# Editing a minibinder against PhnF

The target was the putative transcriptional regulator PhnF from Alphaproteobacteria.

Target sequence: MAKIPIWKTIAERITKDIAKGHYQPGTKLPTESKLAERFVVNRHTVRHAISALVDEGLVYTRRGSGAFVAIKPLLYNIGKRVRFHQSIKALGHDANKVILSAVTRPADQEERRALGICKDEEVHVVEGIGLIDETPVSHFLAVFPAARFPNMLNTLSKHRSFTKSFAAAGVLDYTRAETRITAVVSNATTANHLNLRPGSVLLRSISINVDMDGKAIEFGRTWFSGDHIEMIVEH

Starting binder: QKIYEINWTKKQLELVRRILEGRLARIDDSGDLALSFERVPKPKDDDDDDDDDDDDDDGDPYVYQPVVRRKSDGSVVPVNL

Folding the sequences together gives this model.
Amino acid sequence: MAKIPIWKTIAERITKDIAKGHYQPGTKLPTESKLAERFVVNRHTVRHAISALVDEGLVYTRRGSGAFVAIKPLLYNIGKRVRFHQSIKALGHDANKVILSAVTRPADQEERRALGICKDEEVHVVEGIGLIDETPVSHFLAVFPAARFPNMLNTLSKHRSFTKSFAAAGVLDYTRAETRITAVVSNATTANHLNLRPGSVLLRSISINVDMDGKAIEFGRTWFSGDHIEMIVEH
Amino acid sequence: QKIYEINWTKKQLELVRRILEGRLARIDDSGDLALSFERVPKPKDDDDDDDDDDDDDDGDPYVYQPVVRRKSDGSVVPVNL
Repeated sequence: MAKIPIWKTIAERITKDIAKGHYQPGTKLPTESKLAERFVVNRHTVRHAISALVDEGLVYTRRGSGAFVAIKPLLYNIGKRVRFHQSIKALGHDANKVILSAVTRPADQEERRALGICKDEEVHVVEGIGLIDETPVSHFLAVFPAARFPNMLNTLSKHRSFTKSFAAAGVLDYTRAETRITAVVSNATTANHLNLRPGSVLLRSISINVDMDGKAIEFGRTWFSGDHIEMIVEH
Repeated sequence: QKIYEINWTKKQLELVRRILEGRLARIDDSGDLALSFERVPKPKDDDDDDDDDDDDDDGDPYVYQPVVRRKSDGSVVPVNL
């Protein structure tokens, strides 16, 4: 059996420490010097082990700040019923949102097609930022037929809940009819929405929610941080 | 077109400021535009507020509205950020 290189043994030991919870996600690892002392090796060997952990996605580095345990993305479950805010709270995280704007205007062609509404009909367009534990994780544009939900924006400004706003209009249950996911490379503007560097990966979700009669109630466009959100589809 | 007033807490204001300043920088070719937030009194509290109040109401009696002005003369510039 071939001899295992020392740097690989060190990488495996650090991996085990992370898995046991000795180092928590998002926290800083000991310095290269301290790890070299711990494992009784030179710093070059530790740097090699850390580099391998970075390549595997278990650790990330920040210039001038050191090495950190990778943050496990929170799961966005794409299924029949998508209740993202509620799901995050159920996992013990603080889920919130900031509404950047809310306007009523005539629907454009894409919105009319998605919502099944006529020319000249209006929509409410709500733009905001989704937060998990005060970290921006999504930028959203949510579009609702205004004739069906005439009080949506007033209700939303008070409760900041789309589900409660639907309930106020008599829609007590709804399902996800369609979700389209696209990988997008962020630019300076879209990265700034989520406090990311330009070039960070986003997952763009284009979605349609329908009531129990199959009538569209929401057309959504959401850009999720690829660093914080992982999408899961049930089979 | 209807525009509904958006009420921000102090914590939310900092997030909004960062985002809107970034958007302003993209359109401010000459550097003559400045973003400010105007203080207005909060609307009356709603008895039907059934979300967690700790996150939505930090106790500040005022809310802020974003305004873009020219640095050169202080005039309001009607832009959507």

All structures and changes in binding described here were predicted by computation, and none was checked by experiment.

## Round 1: D56A

The binder's Asp56, in an acidic loop, formed a salt bridge with the target's Arg160. For the D56A variant, expected binding was on par with that of the parent sequence, the best design so far, which stayed in place. Alanine made no steady contact, suggesting that the bridge had contributed little.

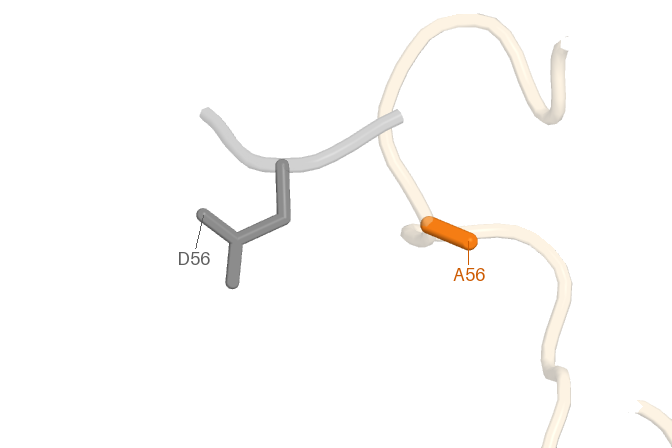
D56A, with the old side chain gray and the new one orange; target residues, blue in close-ups, were too distant to draw. Each close-up shows one of several predicted models, with close polar atoms joined by dashes; the discussion ignores those that don't recur across predictions.

## Round 2: R23N/D56W

Arg23, on the binder's first helix, bridged to the target's Glu127 and both hydrogen-bonded to and lay against its His193, while binder Asp56 paired with target Arg160. With R23N/D56W, predicted binding got much worse. No reliable bound structure emerged, but short, neutral asparagine probably could not replace arginine's reach and charge.

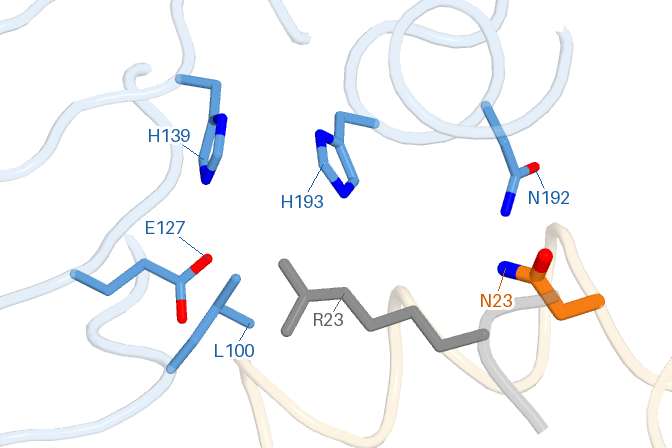
R23N with target Glu127 and His193.

## Round 3: K2T/I19K/R26T

The binder's Lys2 paired its strand backbone with target Thr104. On the helix, Ile19 nestled against target Leu100, Ile129 and His193, and Arg26 hydrogen-bonded to target Thr189. Against K2T/I19K/R26T, the parent sequence was predicted to be by far the better binder. The variant's placement was uncertain. A charge in Ile19's greasy site was a plausible cause, though the edits were not separated.

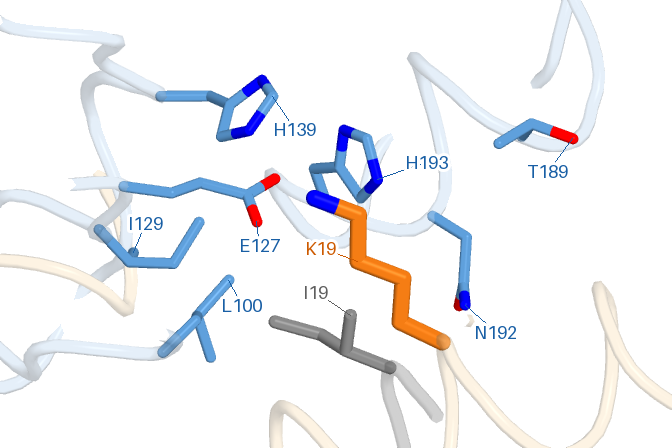
I19K with target Leu100, Ile129 and His193.

## Round 4: I19W/D51E

This round changed the binder's Ile19, beside target Leu100 and Ile129, and its loop residue Asp51, which had no steady partner. With I19W/D51E, computed binding came out far weaker than for the parent sequence. No dependable contacts could be assigned, but tryptophan may have been too large for the site.

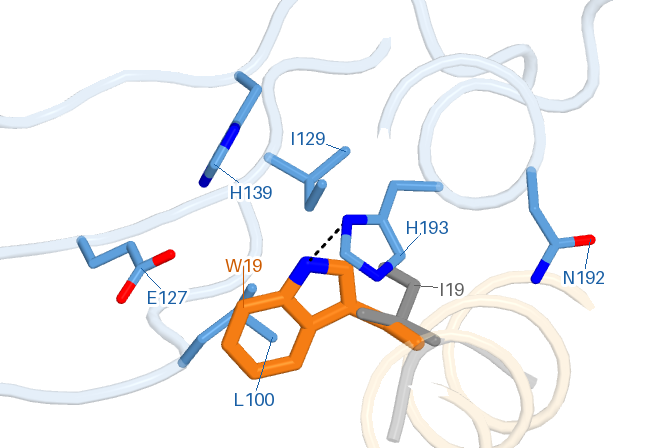
I19W with target Leu100, Ile129 and His193.

## Round 5: W8Y/Q12F/R18M

The binder's loop residue Trp8 hydrogen-bonded to the backbone of target Ile99. On the helix, Gln12 rested on target Val98, while Arg18 hydrogen-bonded to target Asn192 and touched target Asn195. Placed in the parent sequence, W8Y/Q12F/R18M shifted predicted binding sharply for the worse. The complex was poorly defined, and methionine's inability to reproduce arginine's side-chain hydrogen bonds was only one possible explanation.

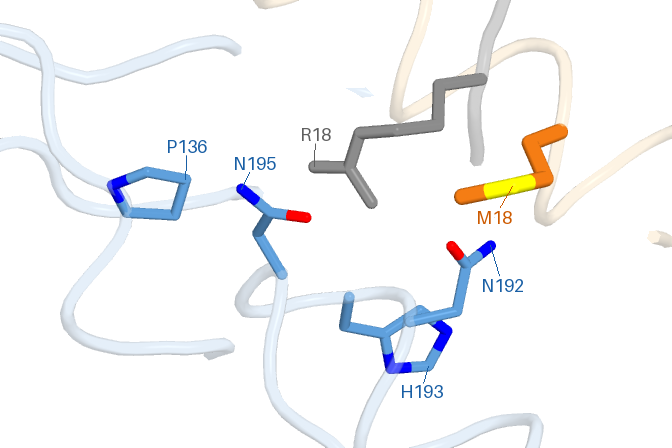
R18M with target Asn192 and Asn195.

## Round 6: G22A/R23K/D46F

On the binder's helix, Gly22 grazed target Asn192 and Arg23 held target Glu127 and His193. Its loop residue Asp46 had no lasting contact. For G22A/R23K/D46F, binding was expected to be weaker than the parent sequence's. Ala22 still grazed Asn192, and Phe46 brushed target Ser157 and Lys158. Lys23 kept the salt bridge but lost His193, which may have outweighed extra packing elsewhere along the helix.

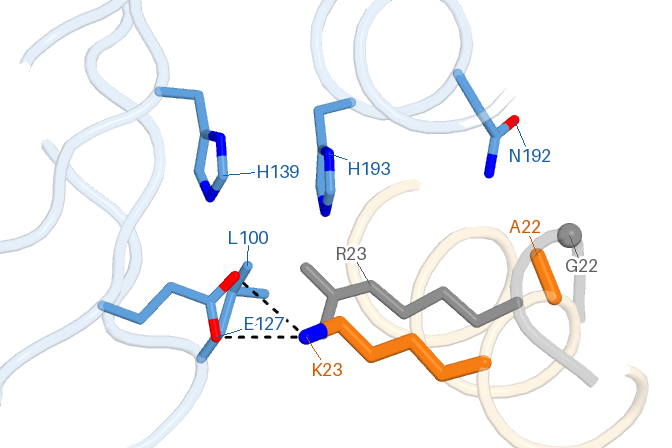
R23K and G22A with target Glu127, Asn192 and His193.

## Round 7: I19F/D46F/D56H

In the binder, Ile19 occupied the patch around target Leu100, Asp46 was unpartnered and Asp56 paired with target Arg160. When it came to I19F/D46F/D56H, modelled binding got much worse. No trustworthy arrangement emerged. Alongside the tryptophan result, this hinted that position 19 needed a compact shape as well as hydrophobicity.

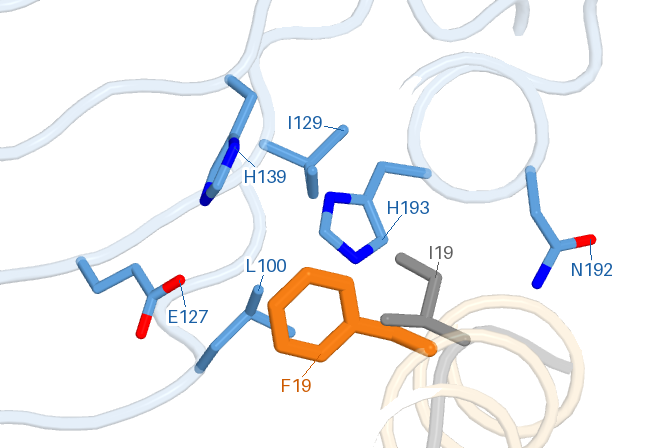
I19F with target Leu100, Ile129 and His193.

## Round 8: L20Y

Leu20, on the binder's helix, made no steady contact with the target. With L20Y in place, the parent sequence was far outperformed in predicted binding, and the edit was carried forward. Tyr20 hydrogen-bonded to the backbone of target Leu100. The binder also shifted, and its Tyr4 gained packing against target Ala102 and Val103 and a hydrogen bond to target Thr104. Tyr20's hydroxyl probably supplied an anchor that leucine could not, helping to seat the strand as well.

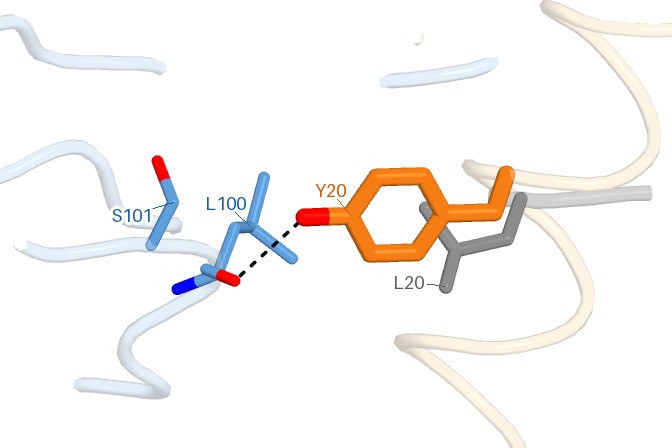
L20Y with target Leu100 and Ser101.

## Round 9: T9S/Y20N/R23K

The binder's loop residue Thr9 had no regular partner, whereas Tyr20 bonded to target Leu100, and Arg23 to target Glu127 and His193. With T9S/Y20N/R23K, predicted binding came out far weaker than for the new parent sequence. The variant could not be placed reliably. Asparagine was probably too short to replace tyrosine, and lysine may have added to the loss.

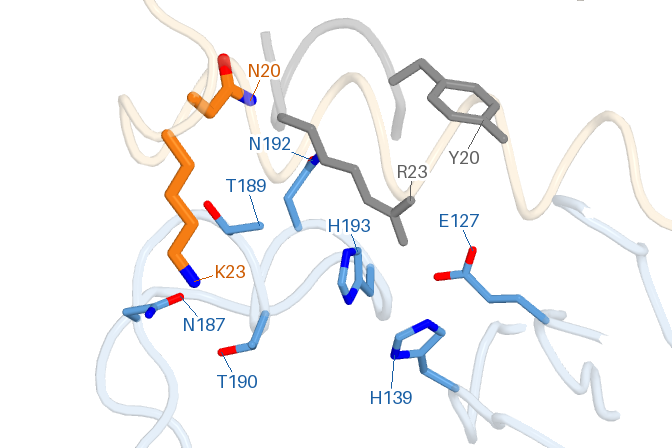
R23K and Y20N with target Glu127, Thr189 and His193.

## Round 10: Q1H/R18Y/Y20E

The binder's terminal Gln1 lay against target Arg105, while its Arg18 and Tyr20 bonded to target Asn192 and Leu100, respectively. Introducing Q1H/R18Y/Y20E shifted computed binding very unfavorably. No convincing complex formed, perhaps because both helix anchors were replaced at once.

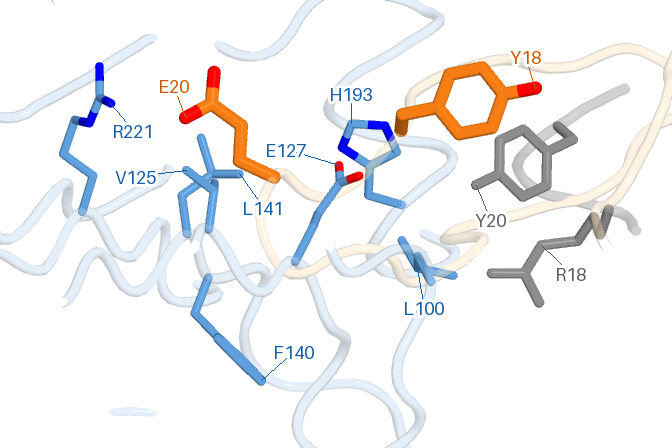
R18Y and Y20E with target Leu100, Glu127 and His193.

## Round 11: Q1L/K2S/Q12L

The binder's Gln1, Lys2 and Gln12 met the target's Arg105, Thr104 and Val98, respectively. For Q1L/K2S/Q12L, expected binding was far weaker than the parent sequence's. The bound structure was uncertain, and the earlier contacts offered no clear explanation.

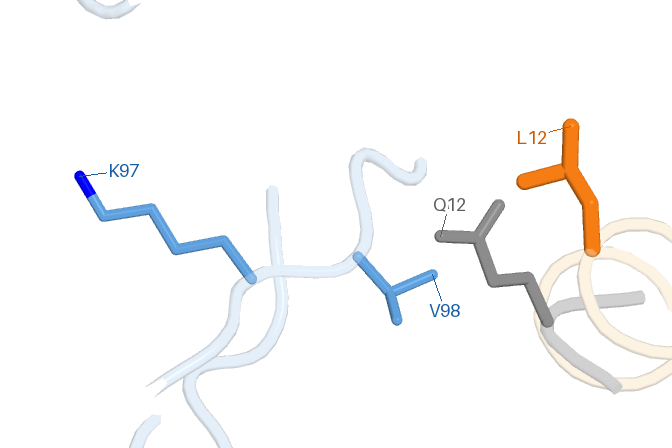
Q12L with target Lys97 and Val98.

## Round 12: N7Y/D46Y/D51N

In the binder's loops, Asn7 skimmed target Ser157, while Asp46 and Asp51 had no steady partners. With N7Y/D46Y/D51N, predicted binding got better, and all three edits joined the parent sequence. Tyr46 lightly touched target Lys158, but Tyr7 and Asn51 made no lasting contact. Packing grew around the binder's Tyr4 and Ile6 in places, while Tyr4 lost target Asn154 and some helix packing disappeared. These mixed changes did not explain the gain.

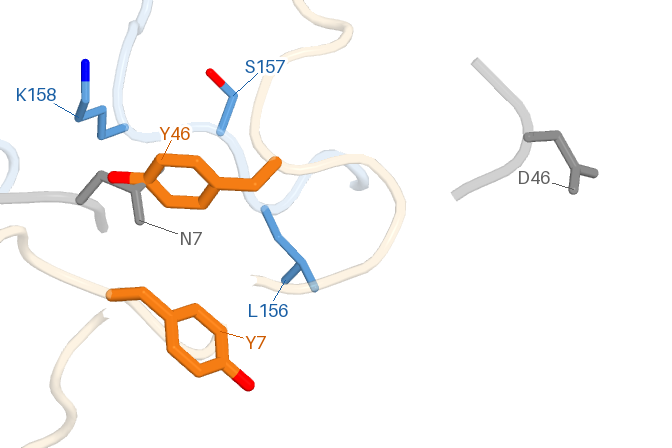
D46Y and N7Y with target Leu156, Ser157 and Lys158.

## Round 13: K2A/L15Y/Y46R

The binder's helix residue Leu15 sat against target Val98, Ile129 and Leu131. Its Lys2 paired with target Thr104, and its Tyr46 brushed target Lys158. Against K2A/L15Y/Y46R, the parent sequence remained the better predicted binder. Ala2 preserved the backbone pairing, and Arg46 found no partner. Tyr15 kept Leu131 and hydrogen-bonded to the backbone of target Glu134, but gave up Val98 and Ile129, probably a poor trade.

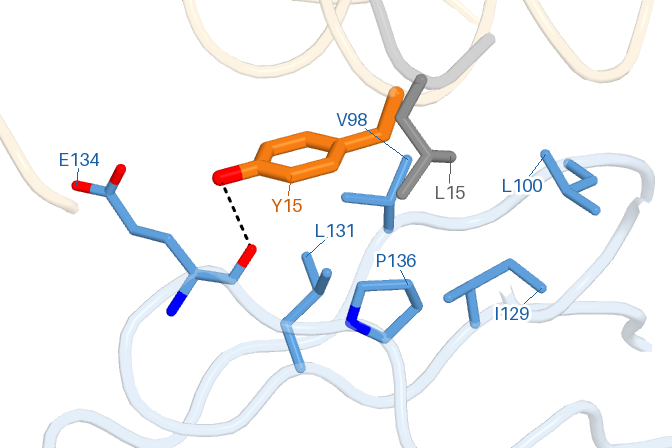
L15Y with target Val98, Ile129, Leu131 and Glu134.

## Round 14: W8L/R18L/D56S

The binder's Trp8 engaged target Ile99 and Leu100, and its Arg18 engaged target Asn192, His193 and Asn195. Its Asp56 no longer had a steady partner. With W8L/R18L/D56S, modelled binding came out far weaker than for the parent sequence. Leu8 only grazed target Val98 and Ile99, and neither Leu18 nor Ser56 held a contact. Leucine's side chain cannot donate hydrogen bonds, which probably mattered at position 8, position 18 or both.

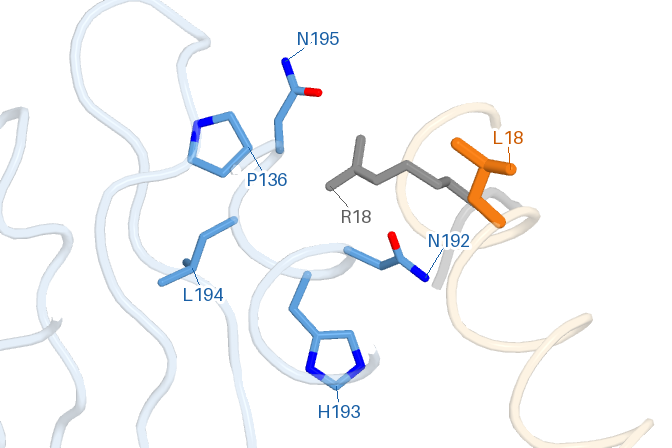
R18L with target Asn192, His193 and Asn195.

## Round 15: I3V/D56I

Ile3, on the binder's first strand, leaned on target Val103, while binder Asp56 remained unpartnered. Placed in the parent sequence, I3V/D56I left predicted binding about where it was and was not kept. Val3 retained the contact and Ile56 made no steady one, so a smaller branched side chain seemed sufficient on the strand.

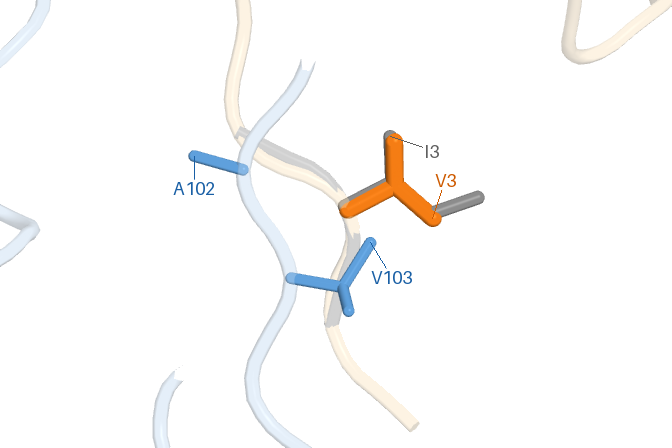
I3V with target Ala102 and Val103.

## Round 16: G22A/P66A

The binder's Gly22 lay just within reach of target Asn192, and Pro66, on its third strand, had no steady target contact. For G22A/P66A, expected binding was stronger than the parent sequence's, and both edits were kept. Neither alanine added contacts, although binder Arg18 gained a hydrogen bond to Asn192. Alanine suits helices better than glycine and strands better than proline, so either edit may have steadied the fold.

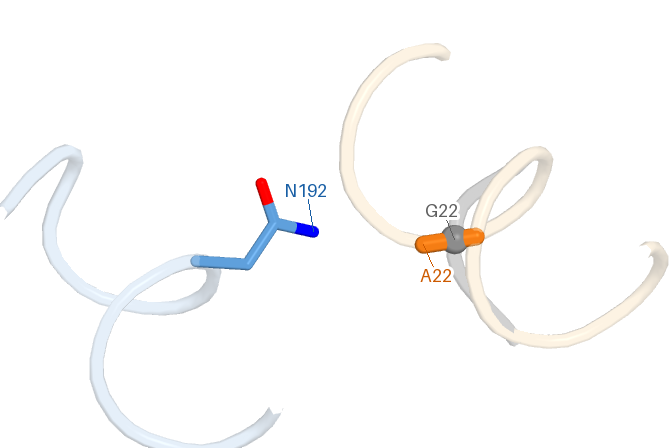
G22A with target Asn192.

## Round 17: W8Y/T9R

The binder's Trp8 hydrogen-bonded to the backbone of target Ile99, while its Thr9 had no lasting contact. With W8Y/T9R, predicted binding stayed about the same, so the parent sequence was retained. Tyr8 kept that bond and rested on target Val98, while Arg9 found no partner. Tyrosine apparently could stand in for tryptophan, pointing to Q12F or R18M as the likelier trouble in round 5.

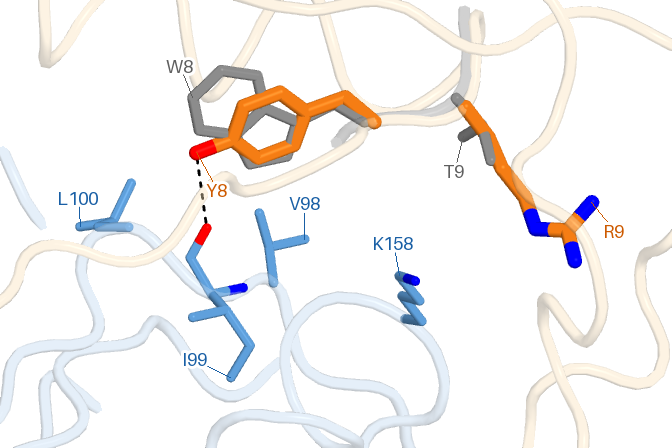
W8Y and T9R with target Val98, Ile99 and Leu100.

## The design with N7Y/L20Y/G22A/D46Y/D51N/P66A

The best design came from round 16 and was predicted to bind far better than the starting binder, with a confidently modelled interface.

Final binder: QKIYEIYWTKKQLELVRRIYEARLARIDDSGDLALSFERVPKPKDYDDDDNDDDDDDDGDPYVYQAVVRRKSDGSVVPVNL

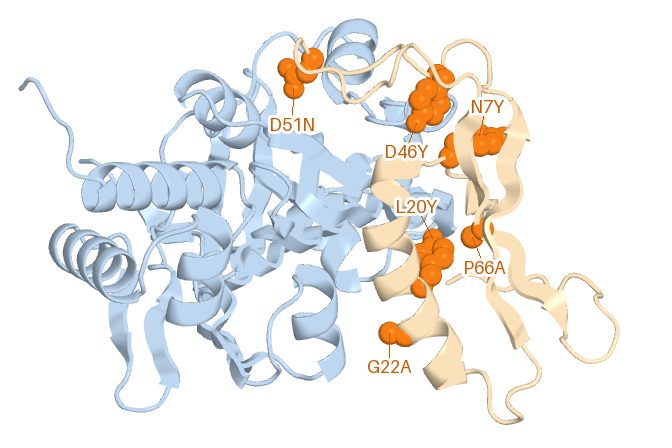
The final complex, with the target pale blue, the binder pale orange and side chains that differ from the start as orange spheres.

## What PhnF wanted from a binder

The predictions favored a binder helix with aliphatic side chains, Leu15 and Ile19, on the target's hydrophobic patch around Val98, Leu100 and Ile129. Around these they favored long hydrogen-bond donors: Arg18 for target Asn192, Arg23 for target Glu127 and His193, and Tyr20 for the backbone of target Leu100. Only Tyr20's benefit was isolated by a single edit.

Beside the helix, the binder's first strand paired with the target's backbone through positions 2 and 4, with Tyr4 adding packing. Position 3 accepted isoleucine or valine, and position 8 accepted either tryptophan or tyrosine as an aromatic donor. Alanines at 22 and 66 were favored together, as were the loop edits at 7, 46 and 51, while the salt bridge at 56 appeared dispensable.

The predictions argued against charged or aromatic residues at binder position 19, tyrosine at 15, and giving up the hydrogen bonds at 8, 18, 20 or 23, although each of those warnings rested on variants with several edits.